Engineer: How does an antibody grip a small helical surface that mixes acidic and basic side chains with hydrophobic ones, when burying an unpartnered charge is costly? Our target is small, acid-soluble spore protein I from Paenibacillaceae.

The target sequence is MNITLREAIIQRVTDKNDDELTGIIEDSVGGAEQVLPGLGVLFEIIWQHSEKSAQSQMVTALKEHLA

The starting antibody Fv is VH: QVQLVQSGAEVKKPGSSVKVSCKASGGIIKQYRISWVRQAPGQGLEWMGWIKAALGKTNYAQKFQGRVIITADESSNTAYMELNSLKSEDTAVYYCAKLNRRLLDVDPSAVDYGLDIWGQGTMVTVSS VL: DIVLTQTPLSLPVSLGDQASISCRSSQSLLLSDGDSDLHWYLQKPGQSPKLLIYKASNRFSGVPDRFSGSGSGTDFTLKISRVEAEDLGVYFCSQDLPYKPLTFGAGTKLELK

The predicted pose of the binder on its target:
């Protein structure tokens, strides 16, 4: 199988409903380091399809918890 | 292979506390969600809560909220469950068990199981 | 919380019999991908529970093929095609749906007649 990480992660989550997607994210947060790239793929999709105001709110939240 | 080894049996008085340990070998506790499940004599299994050891994030069953504290120590590769204000109905075998959620794993063969590895259990007897 | 109802609570058998254990969920355990988040455990006398079947029908590593799971949504069955002495003990079904407290059935004791 010659698919990229993005393609593999997208395929695994494509049929999930909102509750299932939320659960996958929650299950992965604080989990094994091997799941962090998959969280990154999901964040990339969310970022790319969010309005600028939502992007700004996400950056604000990130900055407030880095220190 | 991953193993979870628990501390030995304890006899406690009502009103006291107990702290049960669960040491991982063949794996890294930080990578797991550790659930605690108890079984009163002759009864079924009752989930108490879990910890995601990497961040110390916990979730407790409502029945035990306020009495249970679940922690993990990376340096000793050990999870702990402390149950306070013990009552006679807390007499049970206490198990730790691991869950590993890998749907977002880079490994395409990673599979989400139920609780795939269980500790041997720790008998806690609460009597006056 | 999701209630899992197992039947029967006690199942006396002779060695070599086929055994069938039912688990019914108060809510659907069906995921959007068609899997169901139901698992089966065996607790042998004096031992901790061990995983047998995950996601309704998949045998865990090292589990003999005489064990099979079936069902979807709310109704699930565990079958043992030819009971052996090592199969005696208490069988639990369990669910672990996202965002739900983990719950177990009351157990089915498989015992000799």
């Amino acid at each position: 199988m010659n698919i990229t990480l993005r393609e593999a992660i997208i395929q695994r989550v494509t049929d999930k409903n909102d509750d299932e997607l939320t659960g996958i994210i929650e299950d992965s947060v604080g989990g094994a380091e091997q799941v962090l790239p998959g969280l990154g793929v999901l964040f990339e999709i969310i970022w790319q399809h969010s309005e600028k105001s939502a992007q700004s709110q996400m950056v604000t939240a990130l900055k407030e918890h880095l220190a | 292979q991953v193993q979870l080894v628990q501390s030995g049996a304890e006899v406690k008085k009502p009103g006291s506390s107990v702290k049960v340990s669960c040491k991982a070998s063949g794996g890294i506790i930080k990578q797991y969600r550790i659930s605690w499940v108890r079984q009163a004599p002759g009864q079924g299994l009752e989930w108490m809560g879990w910890i995601k050891a990497a961040l110390g994030k916990t979730n407790y069953a409502q029945k035990f909220q306020g009495r249970v504290i679940i922690t993990a120590d990376e340096s000793s590769n050990t999870a702990y469950m402390e149950l306070n204000s013990l009552k006679s109905e807390d007499t049970a075998v206490y198990y730790c068990a691991k869950l590993n959620r890998r749907l977002l794993d880079v490994d395409p063969s990673a599979v989400d199981y139920g609780l795939d590895i269980w500790g041997q259990g720790t008998m806690v007897t609460v009597s006056s | 919380d999701i209630v899992l109802t197992q039947t029967p609570l006690s199942l006396p058998v002779s060695l070599g019999d086929q055994a069938s254990i039912s688990c019914r969920s108060s809510q659907s355990l069906l995921l959007s991908d068609g899997d169901s988040d139901l698992h089966w455990y065996l607790q042998k006398p004096g031992q901790s529970p061990k995983l047998l079947i995950y996601k309704a029908s998949n045998r865990f590593s090292g589990v003999p093929d005489r064990f099979s799971g079936s069902g979807s949504g709310t109704d699930f069955t565990l079958k043992i095609s030819r009971v052996e002495a090592e199969d005696l003990g208490v069988y639990f079904c369990s669910q672990d749906l996202p965002y739900k407290p983990l719950t177990f059935g009351a157990g089915t004791k498989l015992e000799l007649k």

Analyst: All structures and binding changes here come from computer prediction, with nothing measured in a lab. Numbering runs sequentially along each chain, and each mutant is compared with the parent sequence, the best so far.

Engineer: What do heavy-chain D105V and D107L do with light-chain S32A?

Analyst: The mutant is predicted to bind worse. In the parent sequence, light-chain Ser32 hydrogen-bonds to target Glu20, and heavy-chain Asp105 and Asp107 lie by target Arg12. Removing these polar groups may be costly, but the mutant's placement is too uncertain to tell.

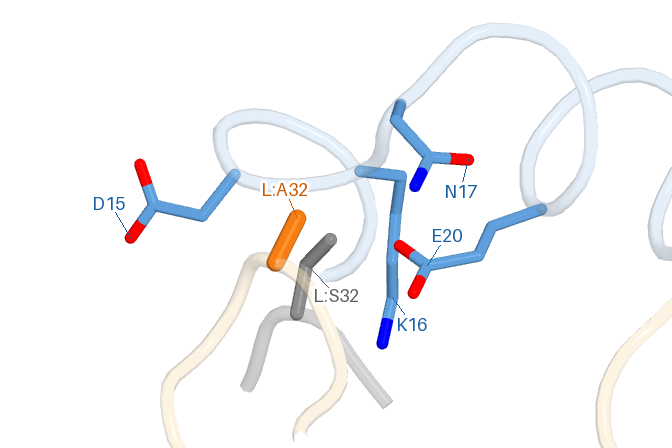
Light-chain S32A near target Glu20, with the old side chain gray, the new one orange and target residues blue. These views use one predicted model apiece and draw its polar contacts as dashes; the discussion ignores those that don't recur across predictions.

Engineer: And heavy-chain R102Y, L103T, D107E and V111D, all in CDR-H3?

Analyst: Predicted affinity is much higher, and this becomes the parent sequence. Heavy-chain Arg102 only grazed the target, whereas tyrosine lies against target Arg12, Lys16 and Ile24 and hydrogen-bonds to the Arg12 backbone. Removing a positive charge near those basic residues plausibly helps. Heavy-chain Thr103 keeps leucine's backbone bond to target Arg12 but shifts toward Asp27 and Ser28. The other new residues make no lasting contact, and no change can be credited alone.

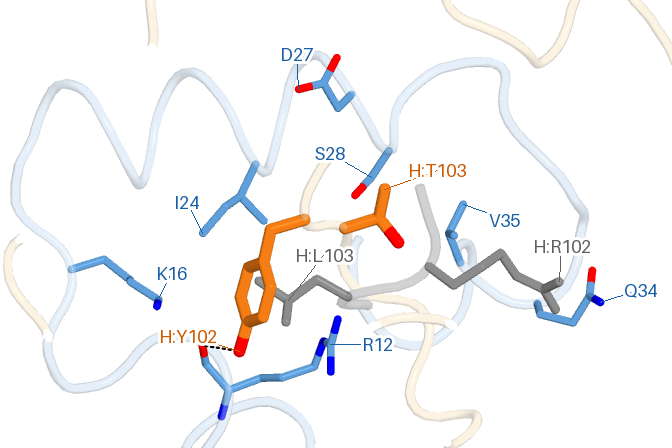
Heavy-chain R102Y and L103T among target Arg12, Lys16, Ile24, Asp27 and Ser28.

Engineer: What about heavy-chain L55N, D105V and V106T with light-chain Y99D?

Analyst: They are predicted to weaken binding greatly, leaving no reliable bound structure. Heavy-chain Leu55 rested on target Glu26 and Val29, and heavy-chain Val106 on target Ile9, so polar replacements may suit them poorly. Light-chain Asp99 could also repel target Asp19, which the tyrosine touched.

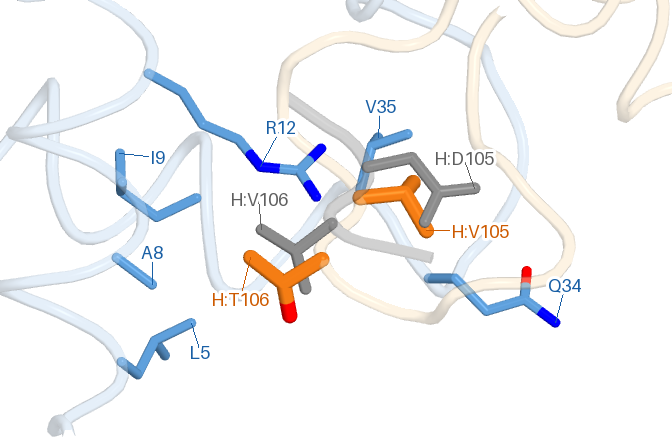
Heavy-chain D105V and V106T near target Ile9, Arg12 and Gln34.

Engineer: Suppose we take heavy-chain L55I, Y102H and T103N?

Analyst: Predicted affinity is far lower. Histidine may not reproduce tyrosine's hydrogen bond to target Arg12, and the other changes reshape side chains against target Val29 and Ser28. With no trustworthy pose, that remains conjecture.

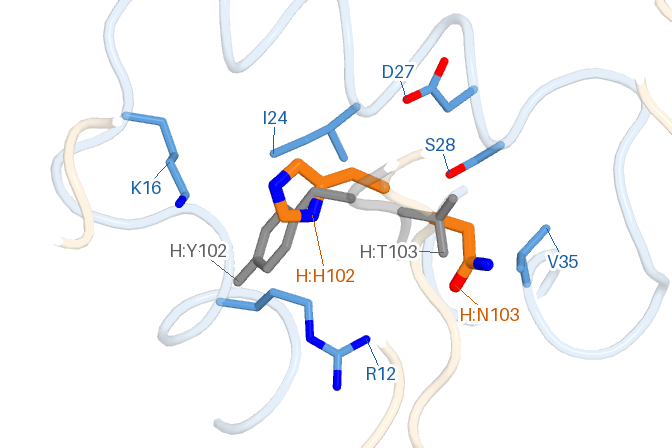
Heavy-chain Y102H and T103N near target Arg12, Lys16 and Ser28.

Engineer: How do heavy-chain Q31S, Y102W and V106E fare?

Analyst: This mutant is predicted to bind much worse, and its position is unresolved. Glutamate brings charge where valine met target Ile9, tryptophan may crowd target Arg12 and Lys16, and serine has less reach toward target Gly31 and Ala32.

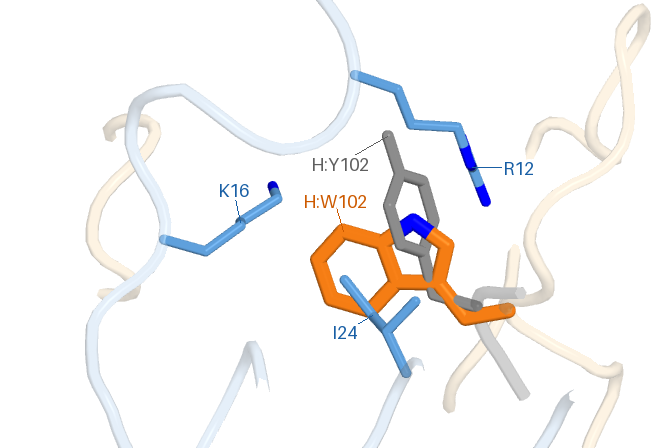
Heavy-chain Y102W beside target Arg12, Lys16 and Ile24.

Engineer: And heavy-chain L55P and T103K with light-chain D33Y?

Analyst: The combination is predicted to weaken binding sharply. Tyrosine cannot keep light-chain Asp33's salt bridge to target Lys16, lysine adds positive charge near target Arg12, and proline may distort CDR-H2. No dependable structure emerges to distinguish these possibilities.

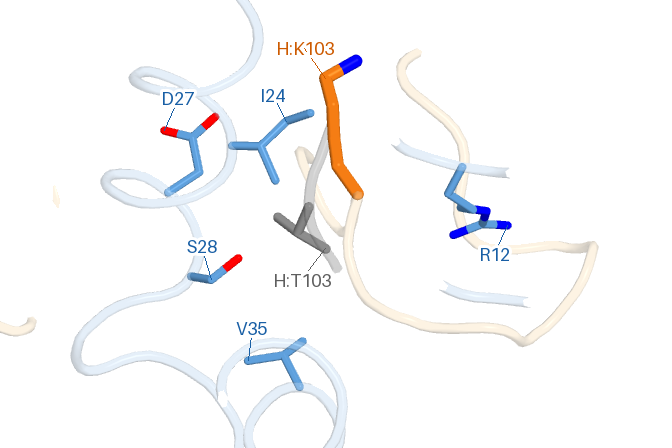
Heavy-chain T103K near target Arg12, Asp27 and Ser28.

Engineer: What happens with heavy-chain D111T and light-chain S32A and D33Y?

Analyst: Predicted affinity is much lower, with no settled docking. The light-chain changes remove the hydroxyl that bonded to target Asn17 and Glu20, and the acid that paired with target Lys16. Heavy-chain Asp111 had no stable target contact, so its part is unexplained.

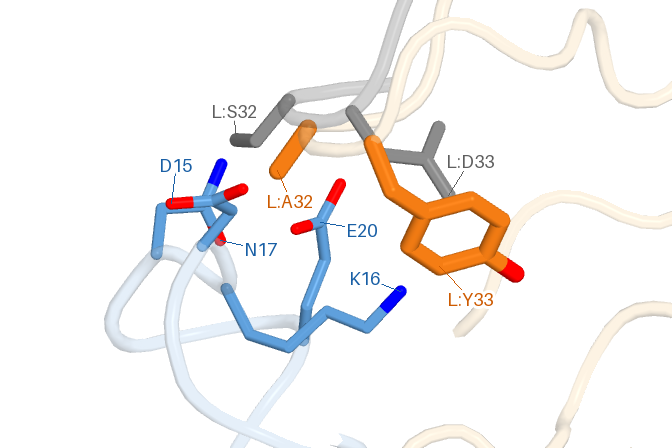
Light-chain S32A and D33Y laid onto the parent pose near target Lys16, Asn17 and Glu20.

Engineer: What about heavy-chain Y102E with light-chain S32G?

Analyst: The pair is predicted to bind better and is carried forward. Glutamate gives up tyrosine's hydrogen bond but forms salt bridges with target Arg12 and Lys16 while still touching Ile24. That charge match probably helps, though it is not isolated. Glycine keeps the backbone bond to target Glu20. Light-chain Asp33 loses its bridge to target Lys16, so that pairing seems dispensable here.

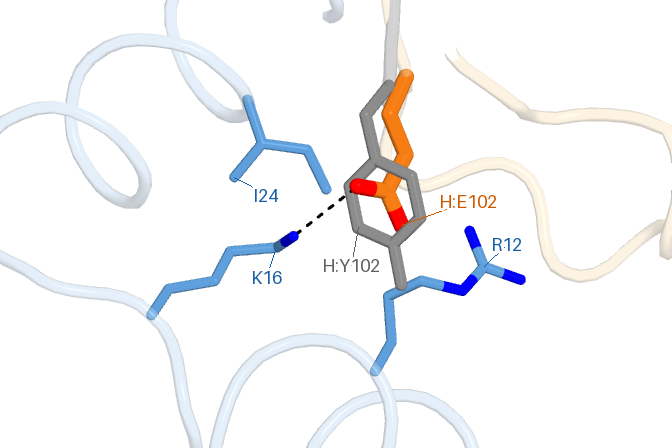
Heavy-chain Y102E beside target Arg12, Lys16 and Ile24.

Engineer: And heavy-chain Q31M, R33Y and K52R?

Analyst: These are predicted to weaken binding. Heavy-chain Arg33's salt bridge to target Asp27 becomes a tyrosine hydrogen bond, and the lost charge is a likely cost. Heavy-chain Arg52 retains lysine's bonds to the target backbone, while methionine shifts contact from target Gly31 to Ala32.

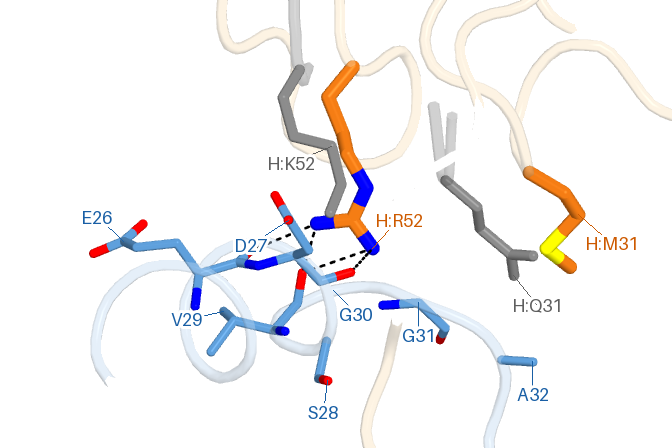
Heavy-chain K52R and Q31M along target Glu26 through Ala32.

Engineer: How about heavy-chain R33K and V106I?

Analyst: Predicted affinity is about the same, so the parent sequence stays. Lysine preserves the salt bridge to target Asp27, and isoleucine touches target Leu5 as well as Ile9. Both positions appear to tolerate similar chemistry.

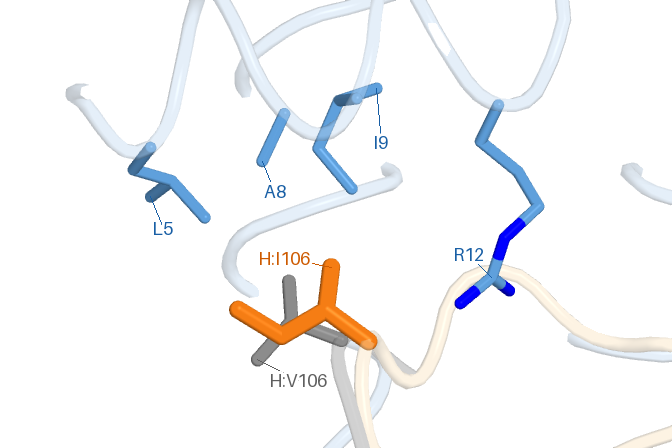
Heavy-chain V106I near target Leu5 and Ile9.

Engineer: What of heavy-chain R33T, R101D and T103S with light-chain L31I?

Analyst: The mutant is predicted to bind far worse and cannot be placed reliably. Both heavy-chain arginines met target Asp27, so losing them and adding an acid plausibly turns attraction into repulsion. The subtler changes, beside target Ser28 and Glu20, cannot be judged separately.

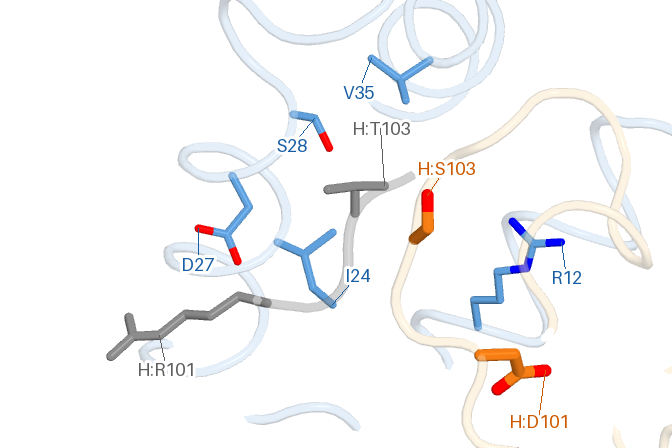
Heavy-chain R101D and T103S near target Asp27 and Ser28.

Engineer: And heavy-chain L104N and V106R with light-chain L31R?

Analyst: Predicted affinity is far lower, and the binding mode is uncertain. Heavy-chain Leu104 nestled among target Ile24, Gly38, Leu39 and Leu42, where asparagine's amide would probably lack partners. The arginines also replace nonpolar side chains that touched target Ile9 and Glu20.

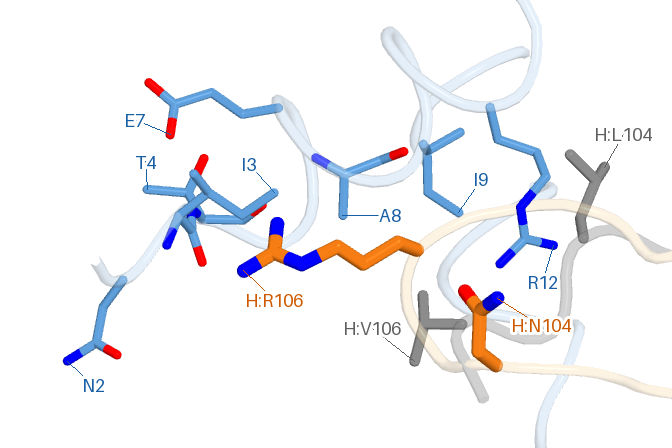
Heavy-chain L104N and V106R laid onto the parent pose near target Ala8, Ile9 and Arg12.

Engineer: What does heavy-chain R33Y do with light-chain G32N?

Analyst: It is predicted to bind worse. Asparagine adds a hydrogen bond to the target Asp15 backbone, but tyrosine again forfeits the salt bridge to target Asp27, and light-chain Pro98 leaves target Asp19 and Glu20. The recurrence suggests that positive charge matters at heavy-chain 33.

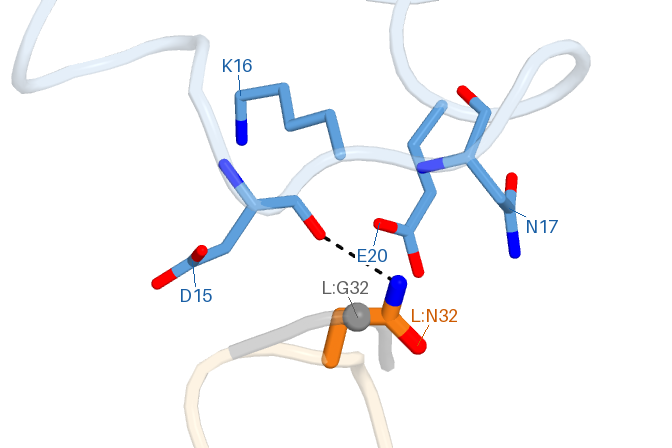
Light-chain G32N near target Asp15 and Glu20.

Engineer: What about heavy-chain E107D with light-chain G32S and Y99A?

Analyst: They are predicted to strengthen binding, giving a new parent sequence. The restored serine adds hydrogen bonds to target Glu20 and the Asp15 backbone. Alanine sheds tyrosine's contacts with target Thr22, Gly23 and Glu26, keeping only Asp19, while heavy-chain Asp107 has no persistent contact. Heavy-chain Val106 now reaches target Leu5 and heavy-chain Pro108 meets target Arg12, so the whole interface may settle differently.

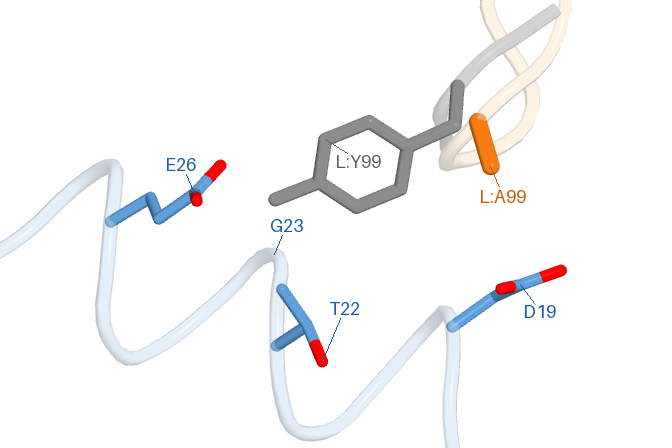
Light-chain Y99A near target Asp19, Thr22, Gly23 and Glu26.

Engineer: And heavy-chain L104S with light-chain P98L?

Analyst: Predicted affinity is much lower, without a credible pose. Serine would probably leave the hollow by target Ile24 and Leu39 unfilled. Replacing the proline that sat against target Asp19 and Glu20 may also reshape CDR-L3.

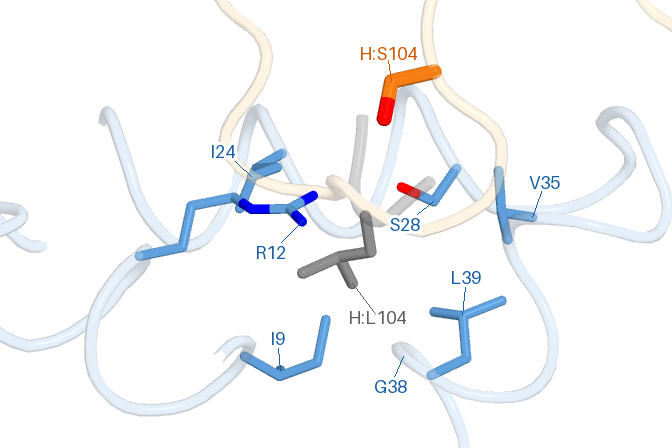
Heavy-chain L104S laid onto the parent pose near target Ile24, Gly38 and Leu39.

Engineer: How do heavy-chain L55D and E102D compare?

Analyst: This pair is predicted to bind much worse. Heavy-chain Asp102 bridges to target Lys16, as glutamate did, and also to Arg12. Heavy-chain Asp55, however, loses leucine's hold on target Glu26 and Val29. An acid beside target Glu26 is the likelier cause, though neither change appears alone.

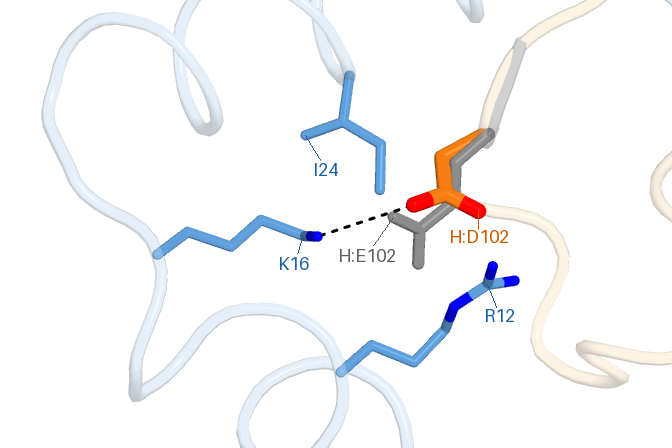
Heavy-chain E102D beside target Arg12, Lys16 and Ile24.

Engineer: And heavy-chain L55V, R101Q and L104R?

Analyst: They are predicted to weaken binding severely, with no convincing complex. Arginine would bring charge into the hydrophobic site around target Leu39, glutamine removes a positive charge beside target Asp27, and valine has less reach toward target Val29.

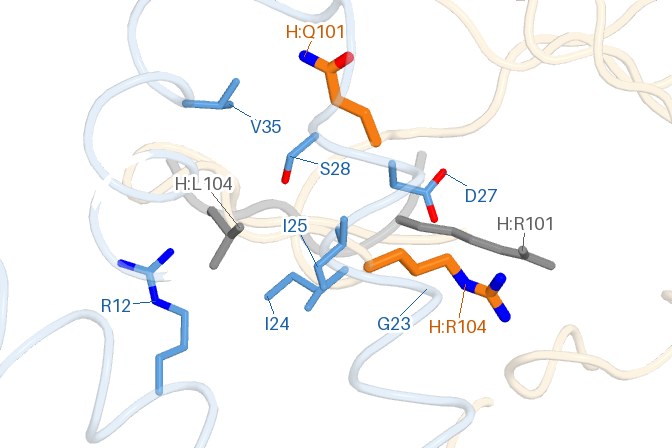
Heavy-chain L104R and R101Q laid onto the parent pose near target Ile24, Asp27 and Ser28.

Engineer: Which design comes out best overall?

Analyst: The one with heavy-chain R102E, L103T and V111D and light-chain Y99A relative to the start. It has a confidently modelled interface and is predicted to bind far better than the starting antibody.

Its sequence is VH: QVQLVQSGAEVKKPGSSVKVSCKASGGIIKQYRISWVRQAPGQGLEWMGWIKAALGKTNYAQKFQGRVIITADESSNTAYMELNSLKSEDTAVYYCAKLNRETLDVDPSADDYGLDIWGQGTMVTVSS VL: DIVLTQTPLSLPVSLGDQASISCRSSQSLLLSDGDSDLHWYLQKPGQSPKLLIYKASNRFSGVPDRFSGSGSGTDFTLKISRVEAEDLGVYFCSQDLPAKPLTFGAGTKLELK

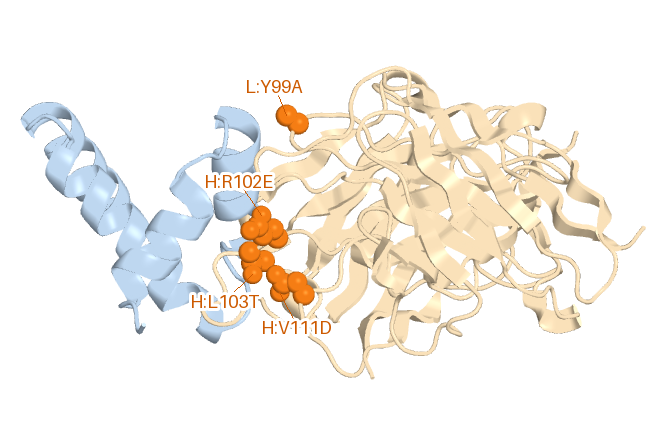
The final complex, with the target pale blue, the antibody pale orange and side chains differing from the start as orange spheres.

Engineer: So what does this target want from a binder?

Analyst: Although changes always come in groups, the predictions favor hydrophobic anchors flanked by matched charges. That means leucine at heavy-chain 104 among target Ile24, Leu39 and Leu42, leucine at heavy-chain 55 against target Val29, and valine or isoleucine at heavy-chain 106 near target Leu5. They favor glutamate at heavy-chain 102 facing target Lys16, and positive side chains at heavy-chain 33 and 101 by target Asp27. Threonine suits heavy-chain 103, serine at light-chain 32 bonds to target Glu20, and alanine suffices at light-chain 99. They disfavor polar or charged replacements for the hydrophobic anchors, acids beside target Glu26 or Asp27, and giving up the salt bridge to target Asp27.